# Editing a minibinder against RecR

The starting design was a helical minibinder of 73 residues, modelled against the recombination protein RecR from a Deltaproteobacteria bacterium. Nothing here was made or assayed; all structures and binding effects were computed.

Target: MDYFPAPLKRLIKELSRLPGVGSKSATRMALYILNSRRELADSLAKSLVEVKDQIKFCSVCFNFTDTDPCAVCNDAGRSGNIICVVEGPGDQLAIEETGVFKGKYHVLHGVLSPLDGIGPENLKIAALLNRCNSQEIEEVVLAINPTAQGEATSSYLADILLRKNIKVTRIALGVPVGGDLKYMDYMTLRHSFSSRTPVQQ

Starting design: QEDEEEYEFAKSDTRFGRAFYPMFLEHKERPRRELRDEGLEDDEEAREELDEQLEEDYEIFRRFVEKLEREIQ

A model of the two together, with the target as the first chain:
Amino acid sequence: MDYFPAPLKRLIKELSRLPGVGSKSATRMALYILNSRRELADSLAKSLVEVKDQIKFCSVCFNFTDTDPCAVCNDAGRSGNIICVVEGPGDQLAIEETGVFKGKYHVLHGVLSPLDGIGPENLKIAALLNRCNSQEIEEVVLAINPTAQGEATSSYLADILLRKNIKVTRIALGVPVGGDLKYMDYMTLRHSFSSRTPVQQ
Amino acid sequence: QEDEEEYEFAKSDTRFGRAFYPMFLEHKERPRRELRDEGLEDDEEAREELDEQLEEDYEIFRRFVEKLEREIQ
Repeated sequence: MDYFPAPLKRLIKELSRLPGVGSKSATRMALYILNSRRELADSLAKSLVEVKDQIKFCSVCFNFTDTDPCAVCNDAGRSGNIICVVEGPGDQLAIEETGVFKGKYHVLHGVLSPLDGIGPENLKIAALLNRCNSQEIEEVVLAINPTAQGEATSSYLADILLRKNIKVTRIALGVPVGGDLKYMDYMTLRHSFSSRTPVQQ
Repeated sequence: QEDEEEYEFAKSDTRFGRAFYPMFLEHKERPRRELRDEGLEDDEEAREELDEQLEEDYEIFRRFVEKLEREIQ
């Protein structure tokens, strides 16, 4: 390390700042980049800058986007009458990757938190309600993380949306595929049992 | 357990009191567990300081829930 050229040491240092990247991994990546074609380094550098310069929030759903409205909001092939509400942009990505949802999304950017002073006016709730009023939304799916704050937020949203005669559903809480019951969180297991369904034929 | 007194506003509220009560319970229990883990559960000054803070937090929580109930009515 001490005898590495200064530019290489700087690259290793910068890579080490990323979460989950230690000195050993950063060194391996830096040497790979050094020994690769210049095009790899140029593309990586350009992409890093472009992410910082071009990403903004969608004016409709508040997800990360380089175009406004975002590609999902502009997708005519998606169902326009169902909105999936998520806590943050990463949650939308996780659901989208499963391929099971064909509607559109709304990102709240947080949860209600009395002790942090985060009320409904601090979240994208008003925007959600305006979408529901101005579009023919038949169903809102609540996909907010099932923490105490997330459950309280889901209850608040469900009450408001149901009063507007909108169907409200929530993603199921359950036993992880391949998981053991004895290692499950107490509240999750309790919820799973209470929400048991009949065996289908 | 002190569930009945702290649950009182939840009993008077139908929906939001019950929805937010688990959040307050978790908020209350974590610092009490930490005080015990640090060997300070018999320190009367530490306990009184925590109880005073939790009483203030309870009032913030109660007013928040009442505000939500008014906004929906």

The binder rested on RecR through its second and third helices. From helix 2, Phe16, Phe20 and Met23 covered a surface that included the target's Ala148, Ala152 and Tyr156, while Arg15 formed a salt bridge with its Asp159. From helix 3, Ile60, Phe61, Phe64 and Leu68 met the target stretch from Leu112 to Pro120.

Edits always refer to binder residues. Each round was compared with the template, the best design up to that point.

## Round 1

The edit p.Ile60Leu changed a helix 3 residue that lay against RecR's Pro114 and Leu115. It was predicted to diminish binding. Leucine only grazed Leu115, and the binder's Asp57 lost hold of that residue too. With size unchanged, the position of the branch probably mattered.

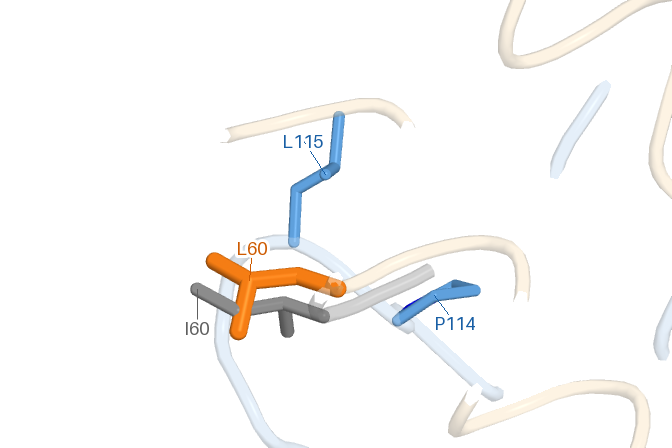
The edit p.Ile60Leu beside RecR's Pro114 and Leu115, with the old side chain gray, the new one orange and target residues blue. In every panel, a dashed line is a polar contact in that particular model; the text follows the consensus of the predictions, so the two can differ.

## Round 2

In helix 2, p.Phe16Ala removed a ring that touched the target's Tyr156 and Asp159. Predicted affinity held about level, and the template stayed. Alanine still reached Tyr156, while the binder's Arg15 and Ala19 picked up RecR's Ile160 and Ser155, respectively, perhaps compensating.

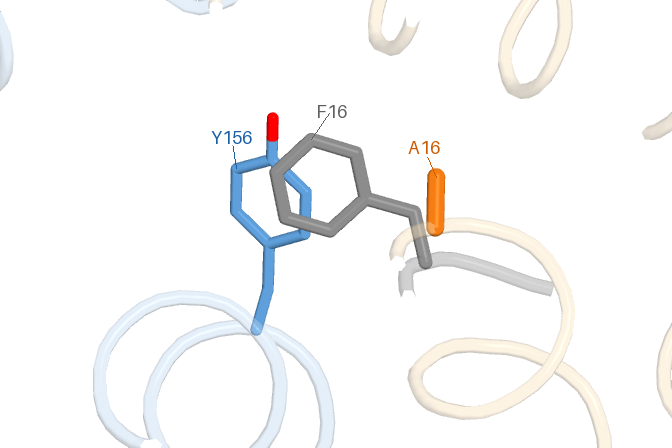
The edit p.Phe16Ala near RecR's Tyr156, with the old binder laid onto the new pose.

## Round 3

This round combined p.Phe20Met and p.Phe64Leu. Both rings had contacted RecR's Leu112 and Pro114, with Phe20 also reaching Ala152, and Phe64 reaching Ile118 and Gly119. The pair scored level with the template and was not kept. Met20 made only glancing contact and Leu64 retained just Pro114, but new contacts from the binder's Arg15 and Phe16 may have offset this.

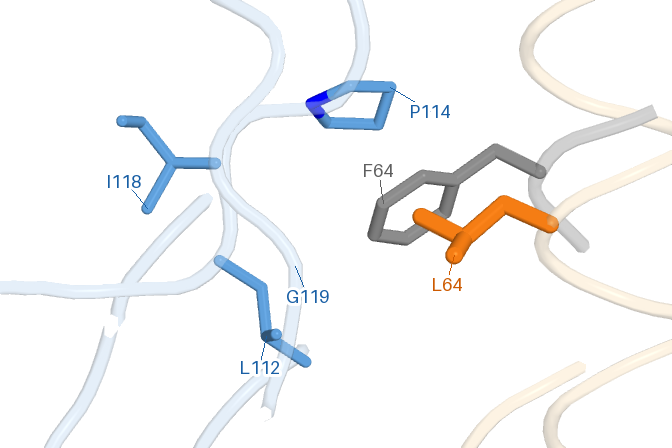
The edit p.Phe64Leu among RecR's Leu112, Pro114, Ile118 and Gly119.

## Round 4

Helix 3 received p.Ile60Tyr, over the target's Pro114 and Leu115, and p.Ile72Glu, against its Ile160. Predicted affinity fell sharply. No reliable pose emerged. Tyrosine may have been too bulky, or glutamate unsuited to a hydrophobic contact near RecR's Asp159; the effects could not be separated.

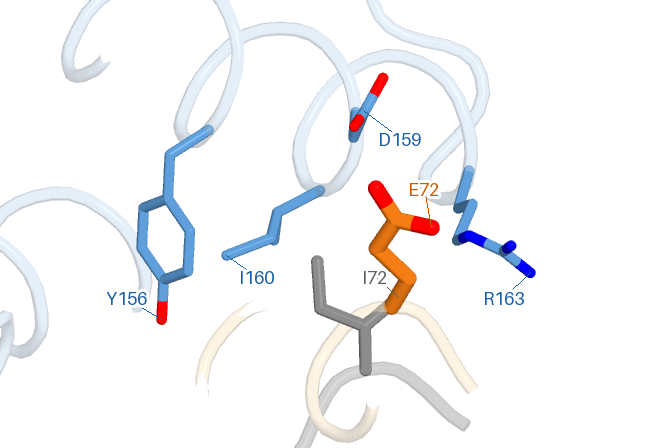
The edit p.Ile72Glu with RecR's Tyr156, Asp159, Ile160 and Arg163.

## Round 5

The edit p.Ala19Val enlarged a helix 2 residue that had only brushed RecR's Ala152 and Ser155. Little change in binding was predicted, so alanine remained. Valine settled against both, but the salt bridge from the binder's Arg15 to the target's Asp159 disappeared, possibly cancelling the benefit.

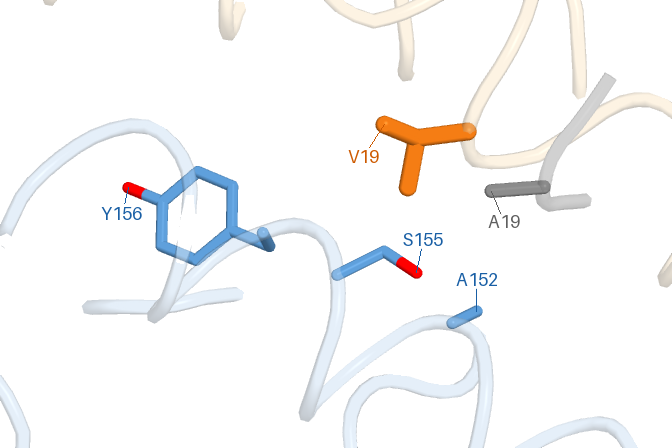
The edit p.Ala19Val facing RecR's Ala152, Ser155 and Tyr156.

## Round 6

With p.Phe20Tyr, a hydroxyl was added to the ring touching the target's Leu112, Pro114 and Ala152. The variant scored about even with the template and was set aside. Tyrosine hydrogen-bonded to the Leu112 backbone and reached Gln149, although the new bond may merely have repaid the cost of taking the hydroxyl out of water.

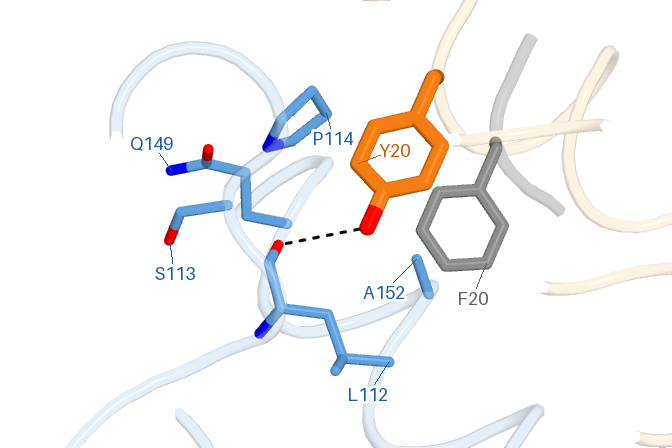
The edit p.Phe20Tyr with RecR's Leu112, Ser113, Pro114, Gln149 and Ala152.

## Round 7

Late in helix 3, p.Leu68Phe replaced a side chain lying on RecR's Pro120 and Tyr156. This was predicted to boost binding, and the variant became the template. The ring left Tyr156 and spread over Gly119, Pro120 and Glu121, while the binder's Arg15 gained a backbone hydrogen bond with the target's Asp159. A flat ring plausibly suited the exposed glycine and proline surface.

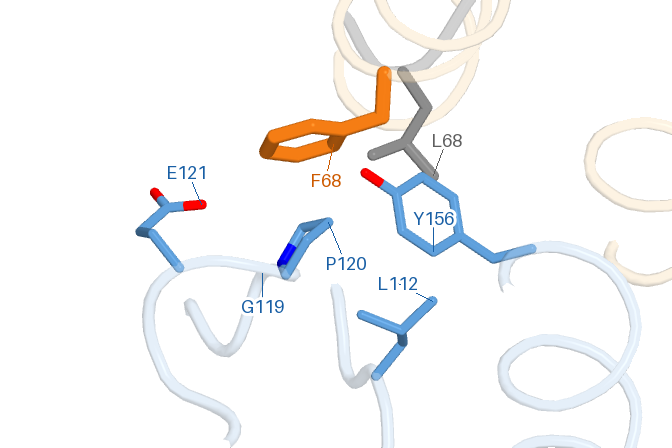
The edit p.Leu68Phe with RecR's Leu112, Gly119, Pro120, Glu121 and Tyr156.

## Round 8

The edit p.Met23Tyr exchanged a flexible helix 2 side chain, resting on the target's Ala148 and Gln149, for a rigid ring. The design scored far below the template. It had no dependable pose, so contacts offered no explanation.

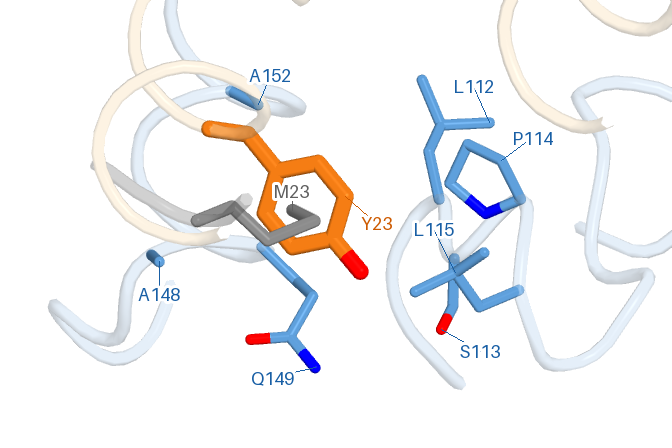
The edit p.Met23Tyr near RecR's Pro114, Ala148, Gln149 and Ala152.

## Round 9

In helix 3, p.Phe64Ile removed the ring spanning RecR's Leu112, Pro114, Ile118 and Gly119. This was expected to hurt binding badly. The binder could not be placed with confidence. Since leucine had been tolerated in round 3, albeit in another background, isoleucine's branching near the backbone was a likelier cause than ring loss alone.

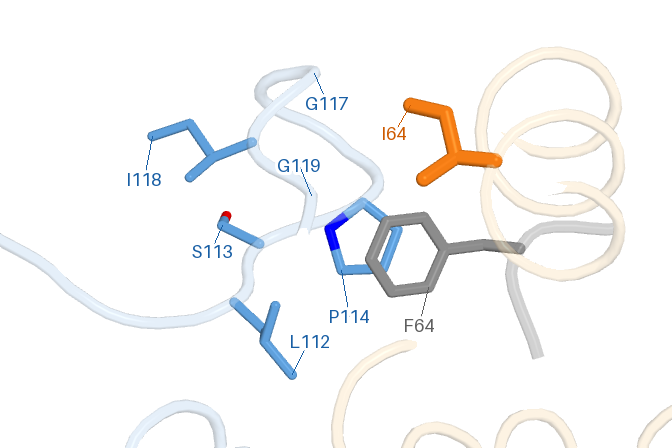
The edit p.Phe64Ile beside RecR's Leu112, Pro114, Ile118 and Gly119.

## Round 10

Here p.Ala19Asn, against the target's Ala152, accompanied p.Phe61Tyr, against its Pro114 and Leu115. Together they were predicted to diminish binding greatly. The pose became uncertain. Each put a polar group at a nonpolar contact, so either could have been responsible.

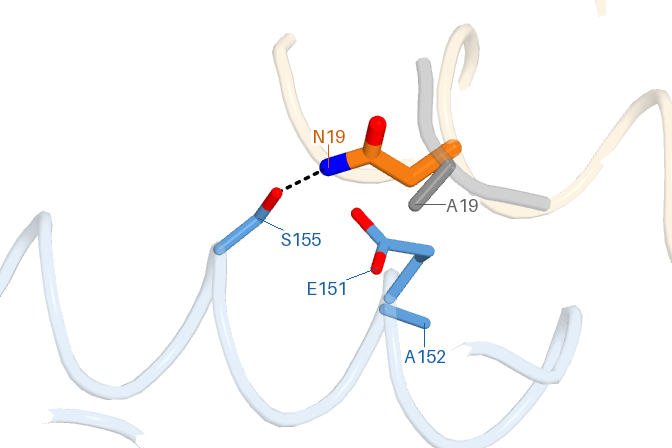
The edit p.Ala19Asn opposite RecR's Glu151, Ala152 and Ser155.

## Round 11

The edit p.Met23His replaced the methionine touching RecR's Ala148 and Gln149. Predicted affinity dropped steeply. Histidine kept those contacts, but the binder's Phe68 moved off the target's Gly119, Pro120 and Glu121 toward Tyr156, Asp159 and Ile160. That distant rearrangement may have been costly, though its cause was unclear.

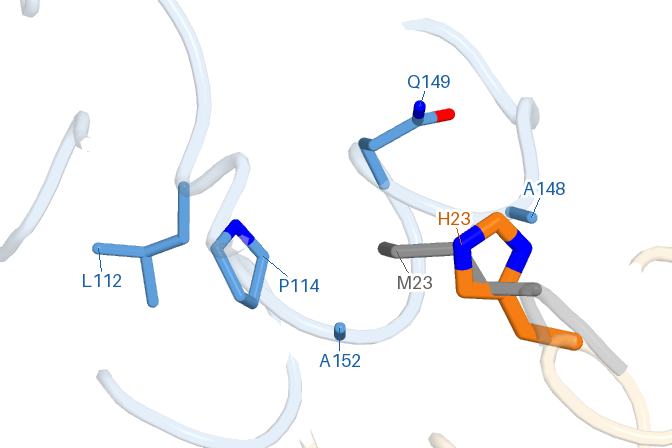
The edit p.Met23His with RecR's Leu112, Pro114, Ala148, Gln149 and Ala152.

## Round 12

The edits p.Thr14Glu and p.Gln73Glu changed loop residues that skimmed the target's Asp159 and Arg163, respectively. The result scored far below the template. No trustworthy pose was found. Repulsion between Glu14 and Asp159 was a possible cause, but neither edit was tried alone.

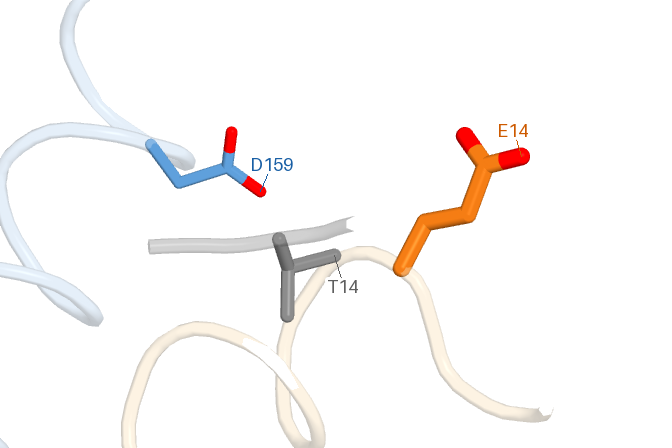
The edit p.Thr14Glu near RecR's Asp159.

## Round 13

This round paired p.Met23Tyr, at the contact with RecR's Ala148 and Gln149, with p.Lys67Glu in helix 3. Lys67 had initially formed a salt bridge with the target's Glu121 but had no lasting partner in the template. Predicted affinity rose greatly, and both edits joined Phe68 in the new template.

Tyr23 bridged the target's Pro114, Ala148, Gln149 and Ala152, whereas Glu67 made no stable contact. The ring's wider coverage may have helped, yet tyrosine alone had fared badly in round 8. The gain therefore belonged to the pair, and the contacts did not explain the role of Glu67.

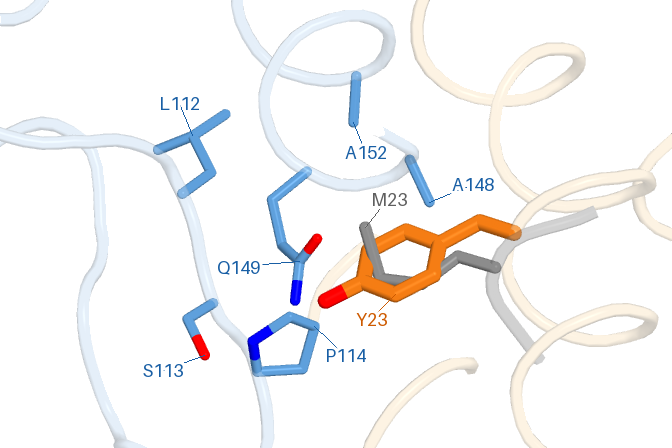
The edit p.Met23Tyr among RecR's Leu112, Ser113, Pro114, Ala148, Gln149 and Ala152.

## Round 14

With p.Ile60Arg, a long, charged side chain replaced the isoleucine on RecR's Pro114 and Leu115. The edit was expected to hurt binding severely. No convincing pose remained. Taken with rounds 1 and 4, this suggested a hydrophobic site selective for isoleucine's shape.

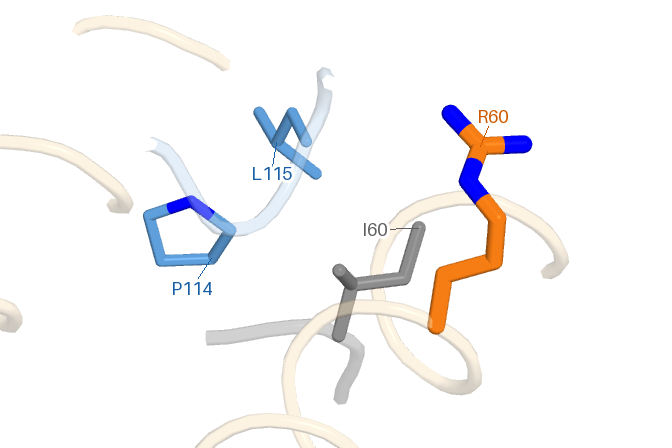
The edit p.Ile60Arg beside RecR's Pro114 and Leu115.

## Round 15

The edits p.Phe16Ala and p.Phe68Asn were made together. Phe16 had touched the target's Tyr156 and shared a backbone hydrogen bond with Asp159; Phe68 had covered its Gly119 and Pro120. Predicted affinity fell a long way. The pose shifted, Ala16 scarcely reached Tyr156, Asn68 retained only Pro120, and the binder's Tyr23 lost Pro114. The neutral round 2 pointed toward Asn68 as the cause, although the template had since changed.

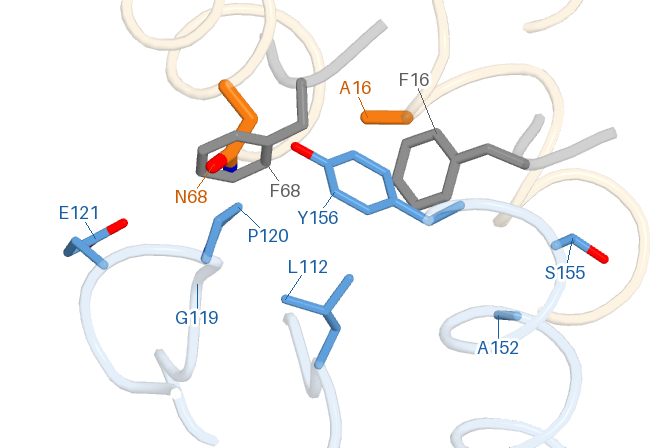
The edits p.Phe68Asn and p.Phe16Ala with RecR's Gly119, Pro120, Ala152 and Tyr156.

## What the predictions favored

The best design came from round 13 and carried p.Met23Tyr, p.Lys67Glu and p.Leu68Phe. It scored far above the start, with a confidently modelled interface.

Final design: QEDEEEYEFAKSDTRFGRAFYPYFLEHKERPRRELRDEGLEDDEEAREELDEQLEEDYEIFRRFVEEFEREIQ

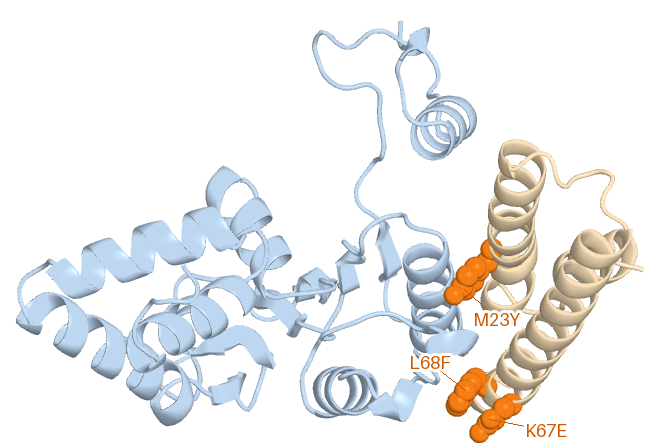
The final complex, with RecR pale blue, the binder pale orange and side chains differing from the start as orange spheres.

The predictions favored a hydrophobic enclosure of RecR's Pro114 and Leu115, built from the binder's Ile60 and aromatic rings at 20, 61 and 64. They also favored phenylalanine at 68, over the target's Gly119 and Pro120, and tyrosine at 23, reaching from Pro114 to Ala152, provided Glu67 accompanied it. At the edge, the binder's Arg15 paired with the target's Asp159, and Ile72 lay against Ile160.

Alanine at 16, valine at 19 and tyrosine at 20 were each tolerated without predicted gain. The models argued against replacing Ile60, and against isoleucine at 64 or histidine at 23. Less certainly, because those edits came in pairs, they discouraged added polarity at 19, 61, 68 and 72, and new acidic side chains near RecR's Asp159.